# Mutating a nanobody against UPF0102 protein EV698_0134

Target, UPF0102 protein EV698_0134 from Pseudomonadota: MSQTSQDKGAAAEEDALRYLQREGLRLRARNFRIRRGEIDLIMEDSGEIVFVEVRARTPSRFGDGIDSITSAKKRRLIAAAKAWLQRQRNEPMTRFDVIAVTPGSHQVEWIRDAFHADE

Starting nanobody: QVQLVESGGGLVQAGDSLRLSCAASGRTFGTSNYGWFRQALGKEREFVAVITKLLDSTYYTDSVKGRFTISRDNAKNTVYLQMNSLKPEDTAVYYCARLGRGGNSRSTSPENYAYWGQGTQVTVSS

Predicted starting complex, target first:
């Protein structure tokens, strides 16, 4: 992966984090990784744990990447979420959100409950 | 707009078993904790059991541990309460409930549940 691609991903992640913090969410972890999965941001929203996938929105002629997260990506997110939860003393309420960040404008689209774990 | 419909209640003898079902409608079945509560005549609604969304962890009030089992079938959008070794003190209206979105993370307090079924009566005769 090129240096420019990593820089765009890091900038989008920072924009998403700032946006969610302004909305009142508290950061619990970032870049949580296990062998079979990863989560960009783990936030807390009034006691609910929010597993956040951050995407840098790029116009595409062939698809609507924002409307559809691949099954492989969902599986990676779910695996990491379960691993993180097993480390907790209690088992909080959870959800999966997506943040799409438009490069250059820092505009954020927040999609709450973007998918369910049983998919 | 979540709808919960309980079934499976009835009149049974002490020592009998009964299985309650809670059919949940709506797109978000797999996104919350579901619980069973009960309310005996003249008493407050009390927590019975909960099953969690990701890990399927189960929690029970002390008086039913070892006798009751909560489970779910995601393909049928249904939550179950298997009640074994029933006692007269288990007599109550049993309610299925779903935790609210964005609320308190505690799963045992009725105030944290946003959606409720209408209840099914369980009566255990001595």
């Amino acid at each position: 992966m090129s240096q420019t691609s990593q820089d765009k991903g890091a900038a989008a992640e920072e924009d998403a984090l700032r946006y969610l913090q302004r909305e009142g969410l508290r950061l619990r972890a970032r870049n949580f990784r296990i062998r079979r999965g990863e989560i960009d941001l783990i936030m807390e929203d009034s006691g609910e744990i929010v597993f956040v996938e951050v995407r840098a929105r790029t116009p595409s002629r062939f698809g609507d990447g924002i409307d559809s997260i691949t099954s492989a990506k969902k599986r990676r997110l779910i695996a990491a979420a379960k691993a993180w939860l097993q480390r907790q003393r209690n088992e909080p309420m959870t959800r999966f959100d997506v943040i799409a960040v438009t490069p250059g404008s820092h505009q954020v689209e927040w999609i709450r409950d973007a998918f369910h774990a049983d998919e | 707009q979540v709808q919960l419909v309980e079934s499976g209640g009835g009149l049974v003898q002490a020592g009998d078993s009964l299985r309650l079902s809670c059919a949940a409608s709506g797109r978000t079945f797999g996104t919350s904790n579901y619980g069973w509560f009960r309310q005996a005549l003249g008493k407050e609604r009390e927590f019975v059991a909960v099953i969690t969304k990701l890990l399927d962890s189960t929690y029970y009030t002390d008086s039913v541990k070892g006798r009751f089992t909560i489970s779910r079938d995601n393909a049928k959008n249904t939550v179950y309460l298997q009640m074994n070794s029933l006692k007269p003190e288990d007599t109550a209206v049993y309610y299925c409930a779903r935790l609210g979105r964005g609320g308190n993370s505690r799963s045992t307090s009725p105030e944290n549940y946003a959606y409720w079924g209408q209840g099914t009566q369980v009566t255990v005769s001595s």

The site combined a target helix (Ala81 to Gln86), the following loop (Glu91, Met93), nearby strands (Glu48, Thr94, Phe96) and the tail from Asp113 onward. Initially, the nanobody's CDR2 lay against the helix and Glu91, its CDR1 against His116, and its CDR3 against Met93 and Asp113. Numbering is sequential along each chain rather than by an antibody scheme.

All structures and outcomes here were computed, and no affinity was measured. Each mutant was made from, and compared with, the best design so far, called the working design.

## S57A

Introducing S57A lowered predicted binding. Ser57 in CDR2 had hydrogen-bonded to the target's Glu91, and the mutant found no reliable pose. Alanine lacks a hydroxyl, so losing that bond was the likely cause.

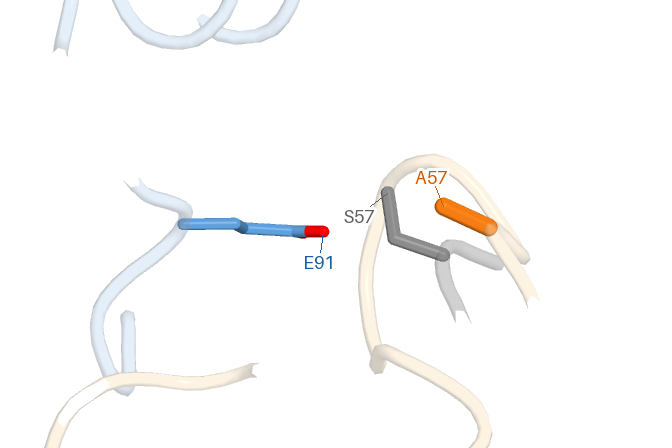
S57A beside Glu91, with the old side chain gray, the new one orange and target residues blue. Throughout, dashed lines are the polar contacts of just the one model drawn; some don't hold up in repeat predictions, and the text doesn't count them.

## G30S, N104D and S105G

Taken together, these mutations were predicted to bind more tightly and were carried forward. CDR3 residues 104 and 105 had only grazed the target's Met93. Now Asp104 brushed its Glu91, Gly105 bonded to Glu91 backbone to backbone, and the binder's Tyr59 also hydrogen-bonded to it. Ser30 in CDR1 made no steady contact. Glycine's flexibility may have let the backbones meet, though no mutation was isolated.

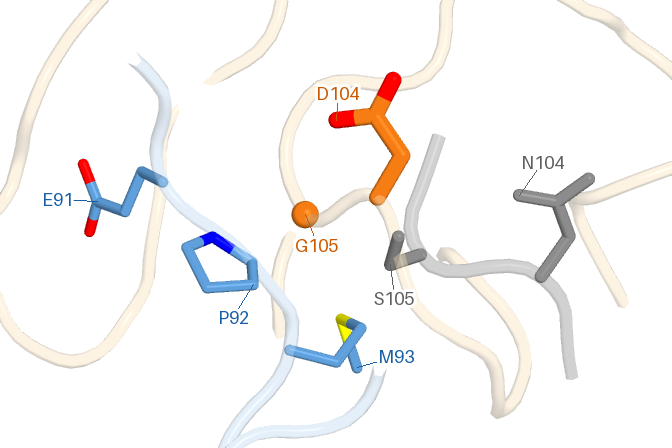
Overlay of S105G and N104D near target Glu91, Pro92 and Met93.

## T52R and R106H

Grafting this pair onto the working design greatly loosened its modelled grip, leaving no dependable pose. Thr52 in CDR2 had packed against and hydrogen-bonded to the target's Glu91, while Arg106 in CDR3 had barely reached the target. Arginine complements glutamate in charge but may have been too long to replace threonine.

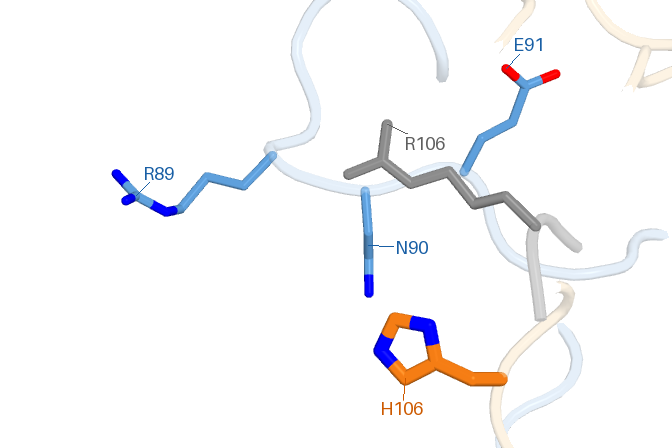
Overlay of R106H near target Arg89, Asn90 and Glu91.

## G103I

Introduced into this binder, G103I was a setback for predicted binding. Gly103 in CDR3 had bonded backbone to backbone with the target's Met93. The mutant could not be placed with confidence, so its contacts offered no explanation.

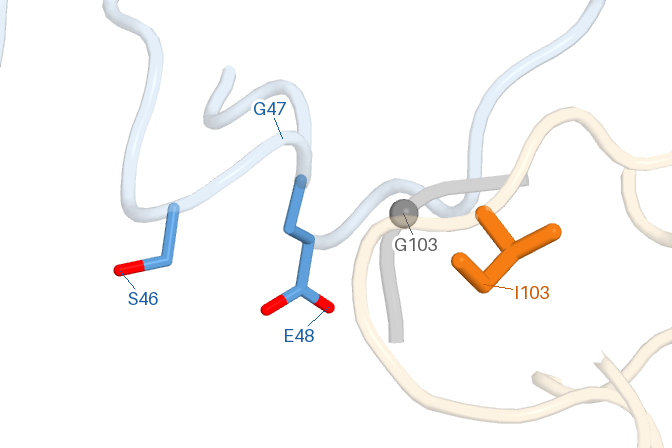
G103I near target Ser46, Gly47 and Glu48.

## T28Q, L54E, R101A and R106K

With this set, predicted binding went sharply downward and the pose became uncertain. Leu54 in CDR2 had packed against the target's Ala81, Lys82 and Leu85, a largely nonpolar surface ill suited to glutamate. Alanine could not keep the salt bridges from CDR3's Arg101 to the target's Glu48 and Asp113. Either change could have mattered, whereas the binder's Thr28 and Arg106 had little contact to lose.

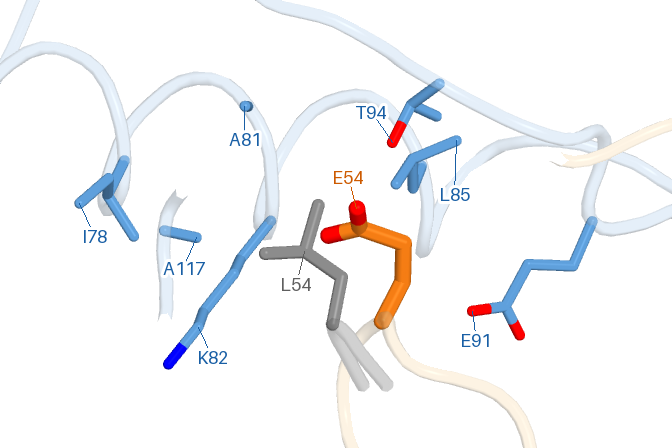
Overlay of L54E among target residues including Ala81, Lys82 and Leu85.

## T31R

Introducing T31R raised predicted binding, and the mutation was kept. By this stage, Thr31 in CDR1 had no steady contact. Arginine packed against the target's His116 and formed a salt bridge with its Glu119, suggesting that a long, positive side chain suited the acidic tail.

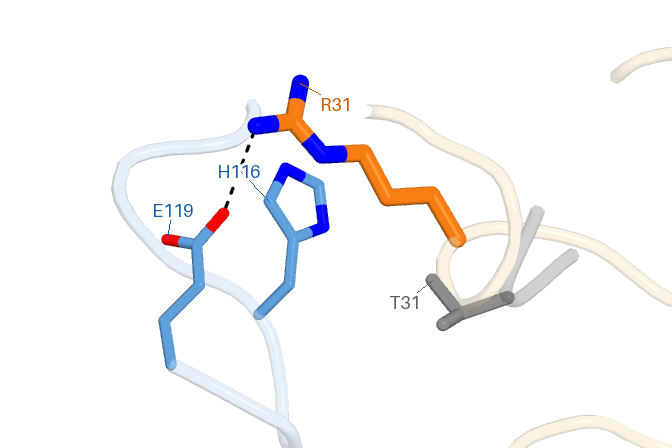
Overlay of T31R beside target His116 and Glu119.

## K53R and G102A

This mutant was expected to bind less tightly than the working design. Arg53 in CDR2 kept lysine's hydrogen bond to the backbone of the target's Thr94 but no longer packed against that residue. In CDR3, Ala102 still grazed the target's Met93 but lost a light touch on Glu48. These small shifts did not reveal which mutation was responsible.

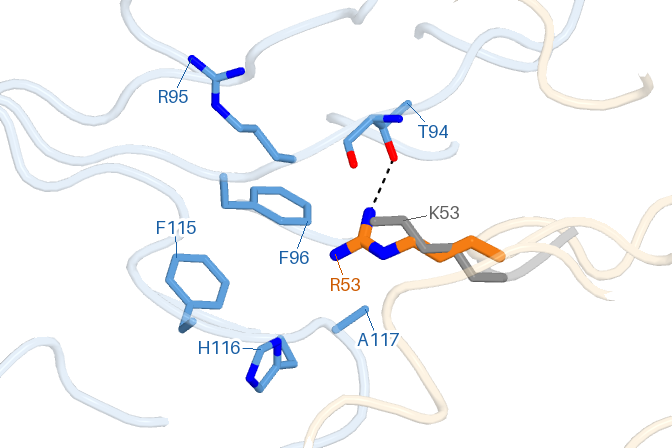
K53R near target residues including Thr94, Arg95 and Phe96.

## S32D, L55E and D104Y

Grafting these on severely weakened the modelled grip, and no convincing pose emerged. Leu55 in CDR2 had packed against the target's Lys82, Leu85, Gln86 and Glu91. Glutamate there would sacrifice hydrophobic contact and could repel Glu91. It was the likeliest culprit, since the binder's Ser32 and Asp104 had only skimmed the target's Met93.

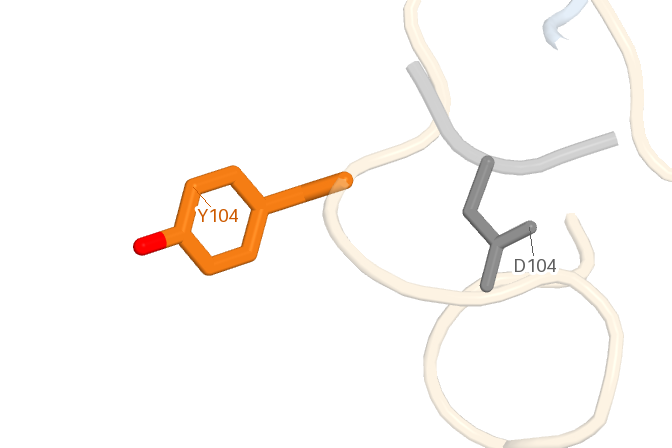
Overlay of D104Y, with no target residue near enough to be drawn.

## N33L, L55Y and G105F

Introduced together, these were a major setback for predicted binding and left the pose unresolved. Asn33 in CDR1 had rested on the target's Met93, Leu55 on its helix, and Gly105 against the Glu91 backbone. Aromatic rings may have crowded the latter two positions, but the effects could not be separated.

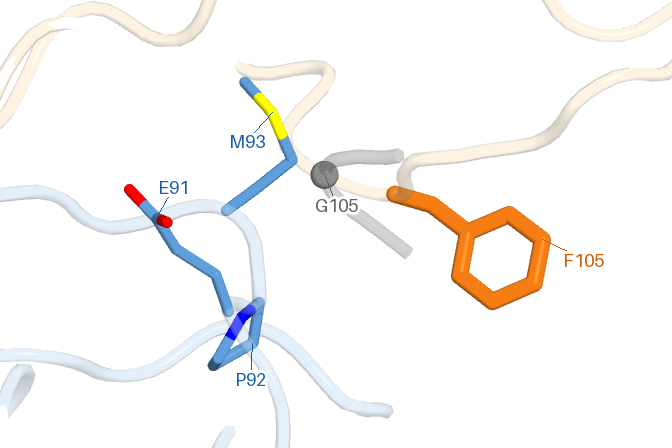
Overlay of G105F near target Glu91, Pro92 and Met93.

## G100E, G103L and A114G

Predicted binding moved in no clear direction with these CDR3 mutations, and they were not retained. Leu103 kept the backbone bond to the target's Met93 and added packing on its Gly47, so glycine was not essential for that bond. Glu100 only grazed Met93, as glycine had, and Gly114 stayed clear. Elsewhere, the binder lost Asn33's packing on Met93 and Tyr59's bond to Glu91, perhaps offsetting the gain.

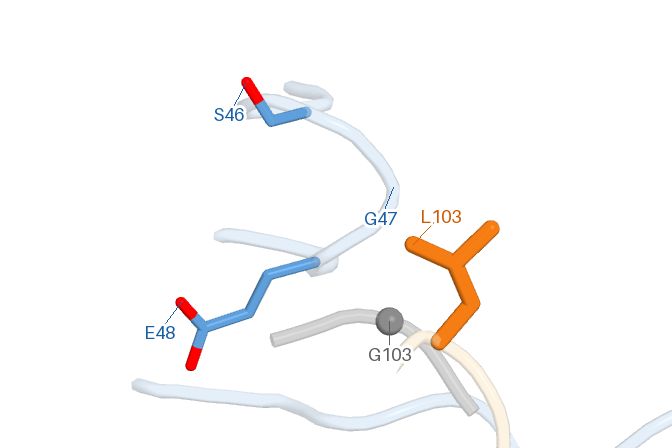
G103L near target Ser46, Gly47 and Glu48.

## G102Y

Introducing G102Y greatly lowered predicted binding. Gly102 in CDR3 had lightly touched the target's Glu48 and Met93. Tyrosine packed against Glu48, but the binder's Gly103 and Asn33 lost their hold on Met93, and Tyr59 its bond to Glu91. The ring probably displaced the loop, costing more than it added.

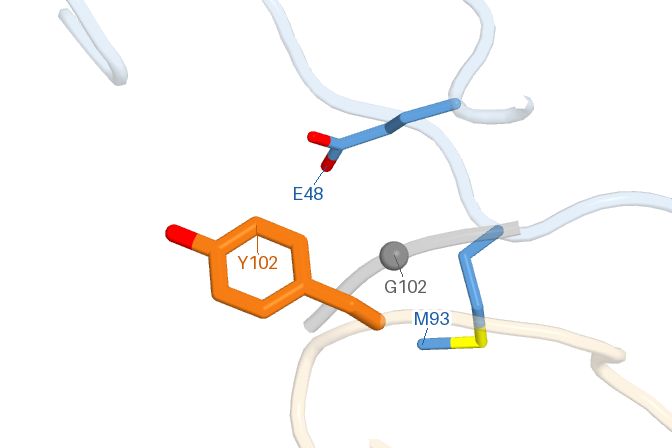
G102Y beside target Glu48 and Met93.

## S30L, T52S, L54P and Y59N

Taken together, these were predicted to bind far less tightly, with no trustworthy pose. Ser30 had come to rest on the target's Asp118, Leu54 had packed against its helix and Phe96, and Thr52 and Tyr59 had bonded to its Glu91. Proline could distort CDR2, serine offers less packing than threonine, and asparagine lacks tyrosine's reach. Any of these might have contributed.

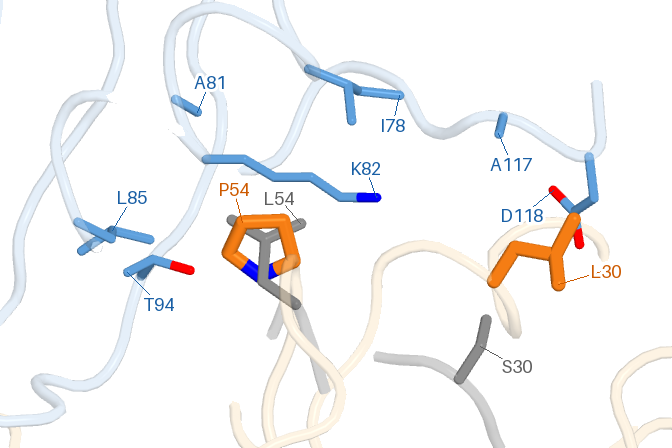
Overlay of L54P and S30L near target residues including Ala81, Leu85 and Asp118.

## T58A and G100E

Grafting this pair on improved the modelled grip, and it joined the working design. Position 58 in CDR2 made no steady contact before or after, and position 100 still only brushed the target's Met93. The binder's Arg106 gained packing on the target's Asn90, while Asn33 lost its packing on Met93. The contacts did not clearly explain the gain.

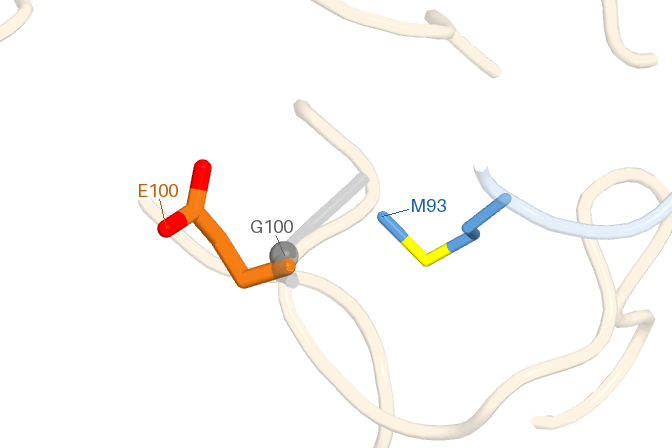
G100E beside target Met93.

## S57T

Introduced into this binder, S57T was neutral for predicted binding and was not adopted. Threonine preserved serine's hydrogen bond to the target's Glu91, although the binder's Arg106 slipped off Asn90. Alongside S57A, this suggested that the hydroxyl was what counted.

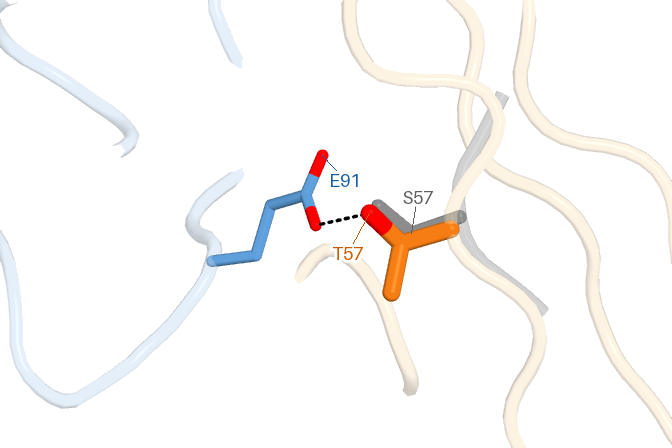
S57T beside target Glu91.

## L55M and G103I

With this pair, predicted binding went downward. Met55 touched the same target residues as leucine, and Ile103 kept the backbone bond to Met93 while packing on Gly47. The binder's Arg31 gained a salt bridge to the target's Asp113 but lost a hydrogen bond to His116. The binder's Asn74 reached the target's Asp118, and Arg106 left Asn90. These trades gave no clear cause, though G103I had already fared worse alone.

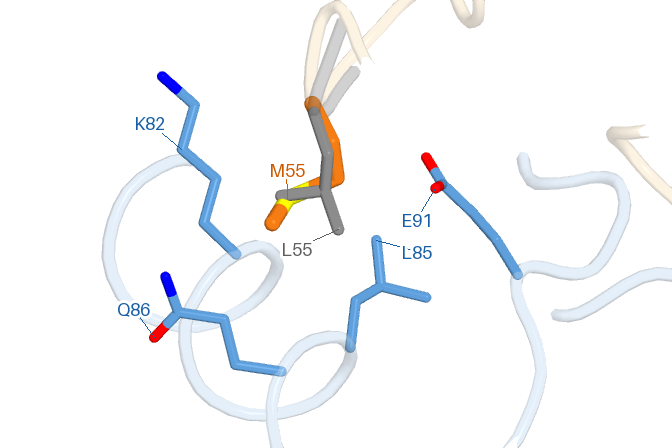
L55M against target Lys82, Leu85, Gln86 and Glu91.

## R31E, T52H and Y59N

Introducing these mutations sharply lowered predicted binding. Glu31 still packed on the target's His116, but lost arginine's bonds to His116 and Glu119 and sat near the like-charged Asp113. His52 bonded to the target's Pro92 backbone instead of Glu91, and Asn59 made no steady contact. The binder's Leu54 lost Phe96, and Leu55 lost Lys82 and Gln86. New contacts from the binder's Asn74 to Asp118 and Arg106 to Glu91 apparently could not compensate.

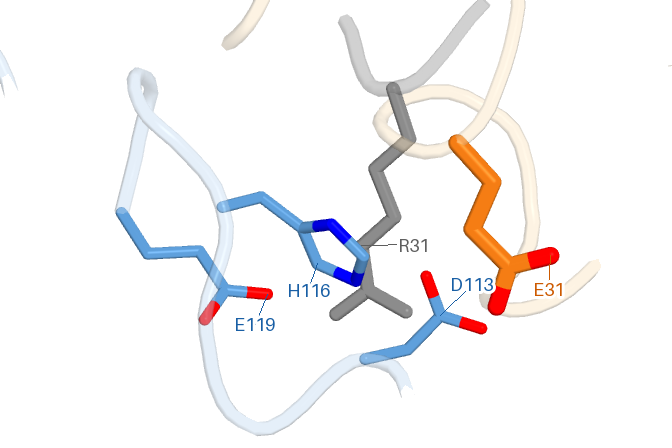
R31E near target Asp113, His116 and Glu119.

## S32Y, K53G, D56G and S57T

Taken together, these were predicted to bind more tightly and were kept. Binder positions 32 and 56 had no steady contact before or after, and Thr57 maintained the bond to the target's Glu91. Gly53 gave up lysine's contacts with the target's Thr94, and Arg106 left Asn90. Arg31 traded its bonds to His116 and Glu119 for salt bridges with the target's Glu48 and Asp113, and bonded to the Thr94 backbone. Removing lysine may have made room for it, though K53G was never tested alone.

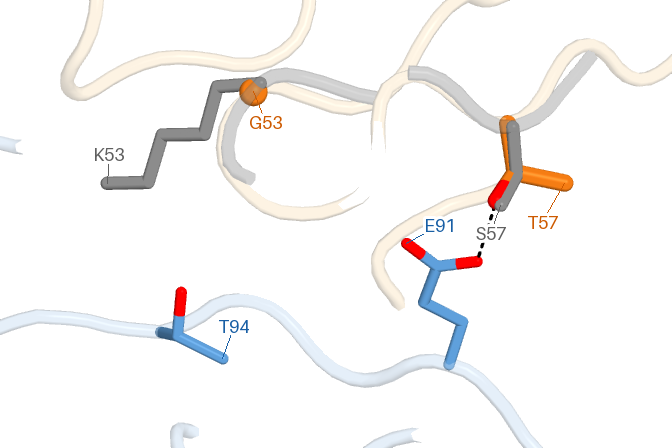
S57T and K53G near target Glu91 and Thr94.

## The final design

That mutant was the best overall, with a confidently modelled interface and far better predicted binding than the start. It carried G30S, T31R, S32Y, K53G, D56G, S57T, T58A, G100E, N104D and S105G.

Final nanobody: QVQLVESGGGLVQAGDSLRLSCAASGRTFSRYNYGWFRQALGKEREFVAVITGLLGTAYYTDSVKGRFTISRDNAKNTVYLQMNSLKPEDTAVYYCARLERGGDGRSTSPENYAYWGQGTQVTVSS

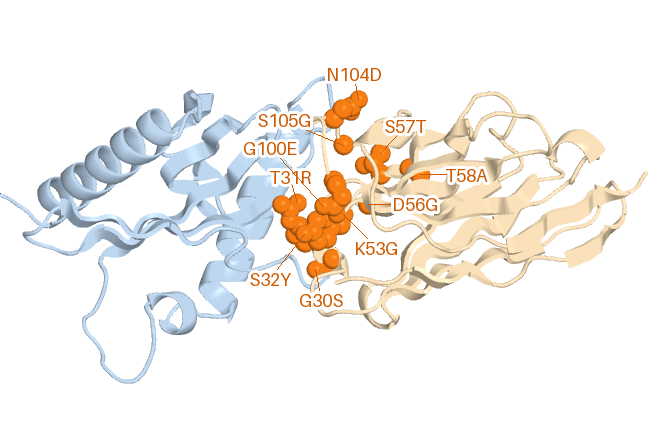
The final complex, with the target pale blue, the binder pale orange and side chains that differ from the start as orange spheres.

## What this target wants

The predictions favored leucines at binder positions 54 and 55, covering the target's helix around Leu85, and hydroxyl side chains at 52, 57 and 59 (threonine, serine or threonine, and tyrosine) around its Glu91. They favored arginine at 31, reaching the target's Glu48, Asp113 and His116 despite the nearby positive Arg95. In CDR3, Leu99 packed on the target's Met93, while Gly103 and Gly105 bonded to the backbones of Met93 and Glu91.

Single mutants argued against alanine at 57, tyrosine at 102 and isoleucine at 103. Combined mutants argued, less conclusively, against acidic residues at 31, 54 or 55, proline at 54, asparagine at 59, and bulky residues at 52, 55 or 105.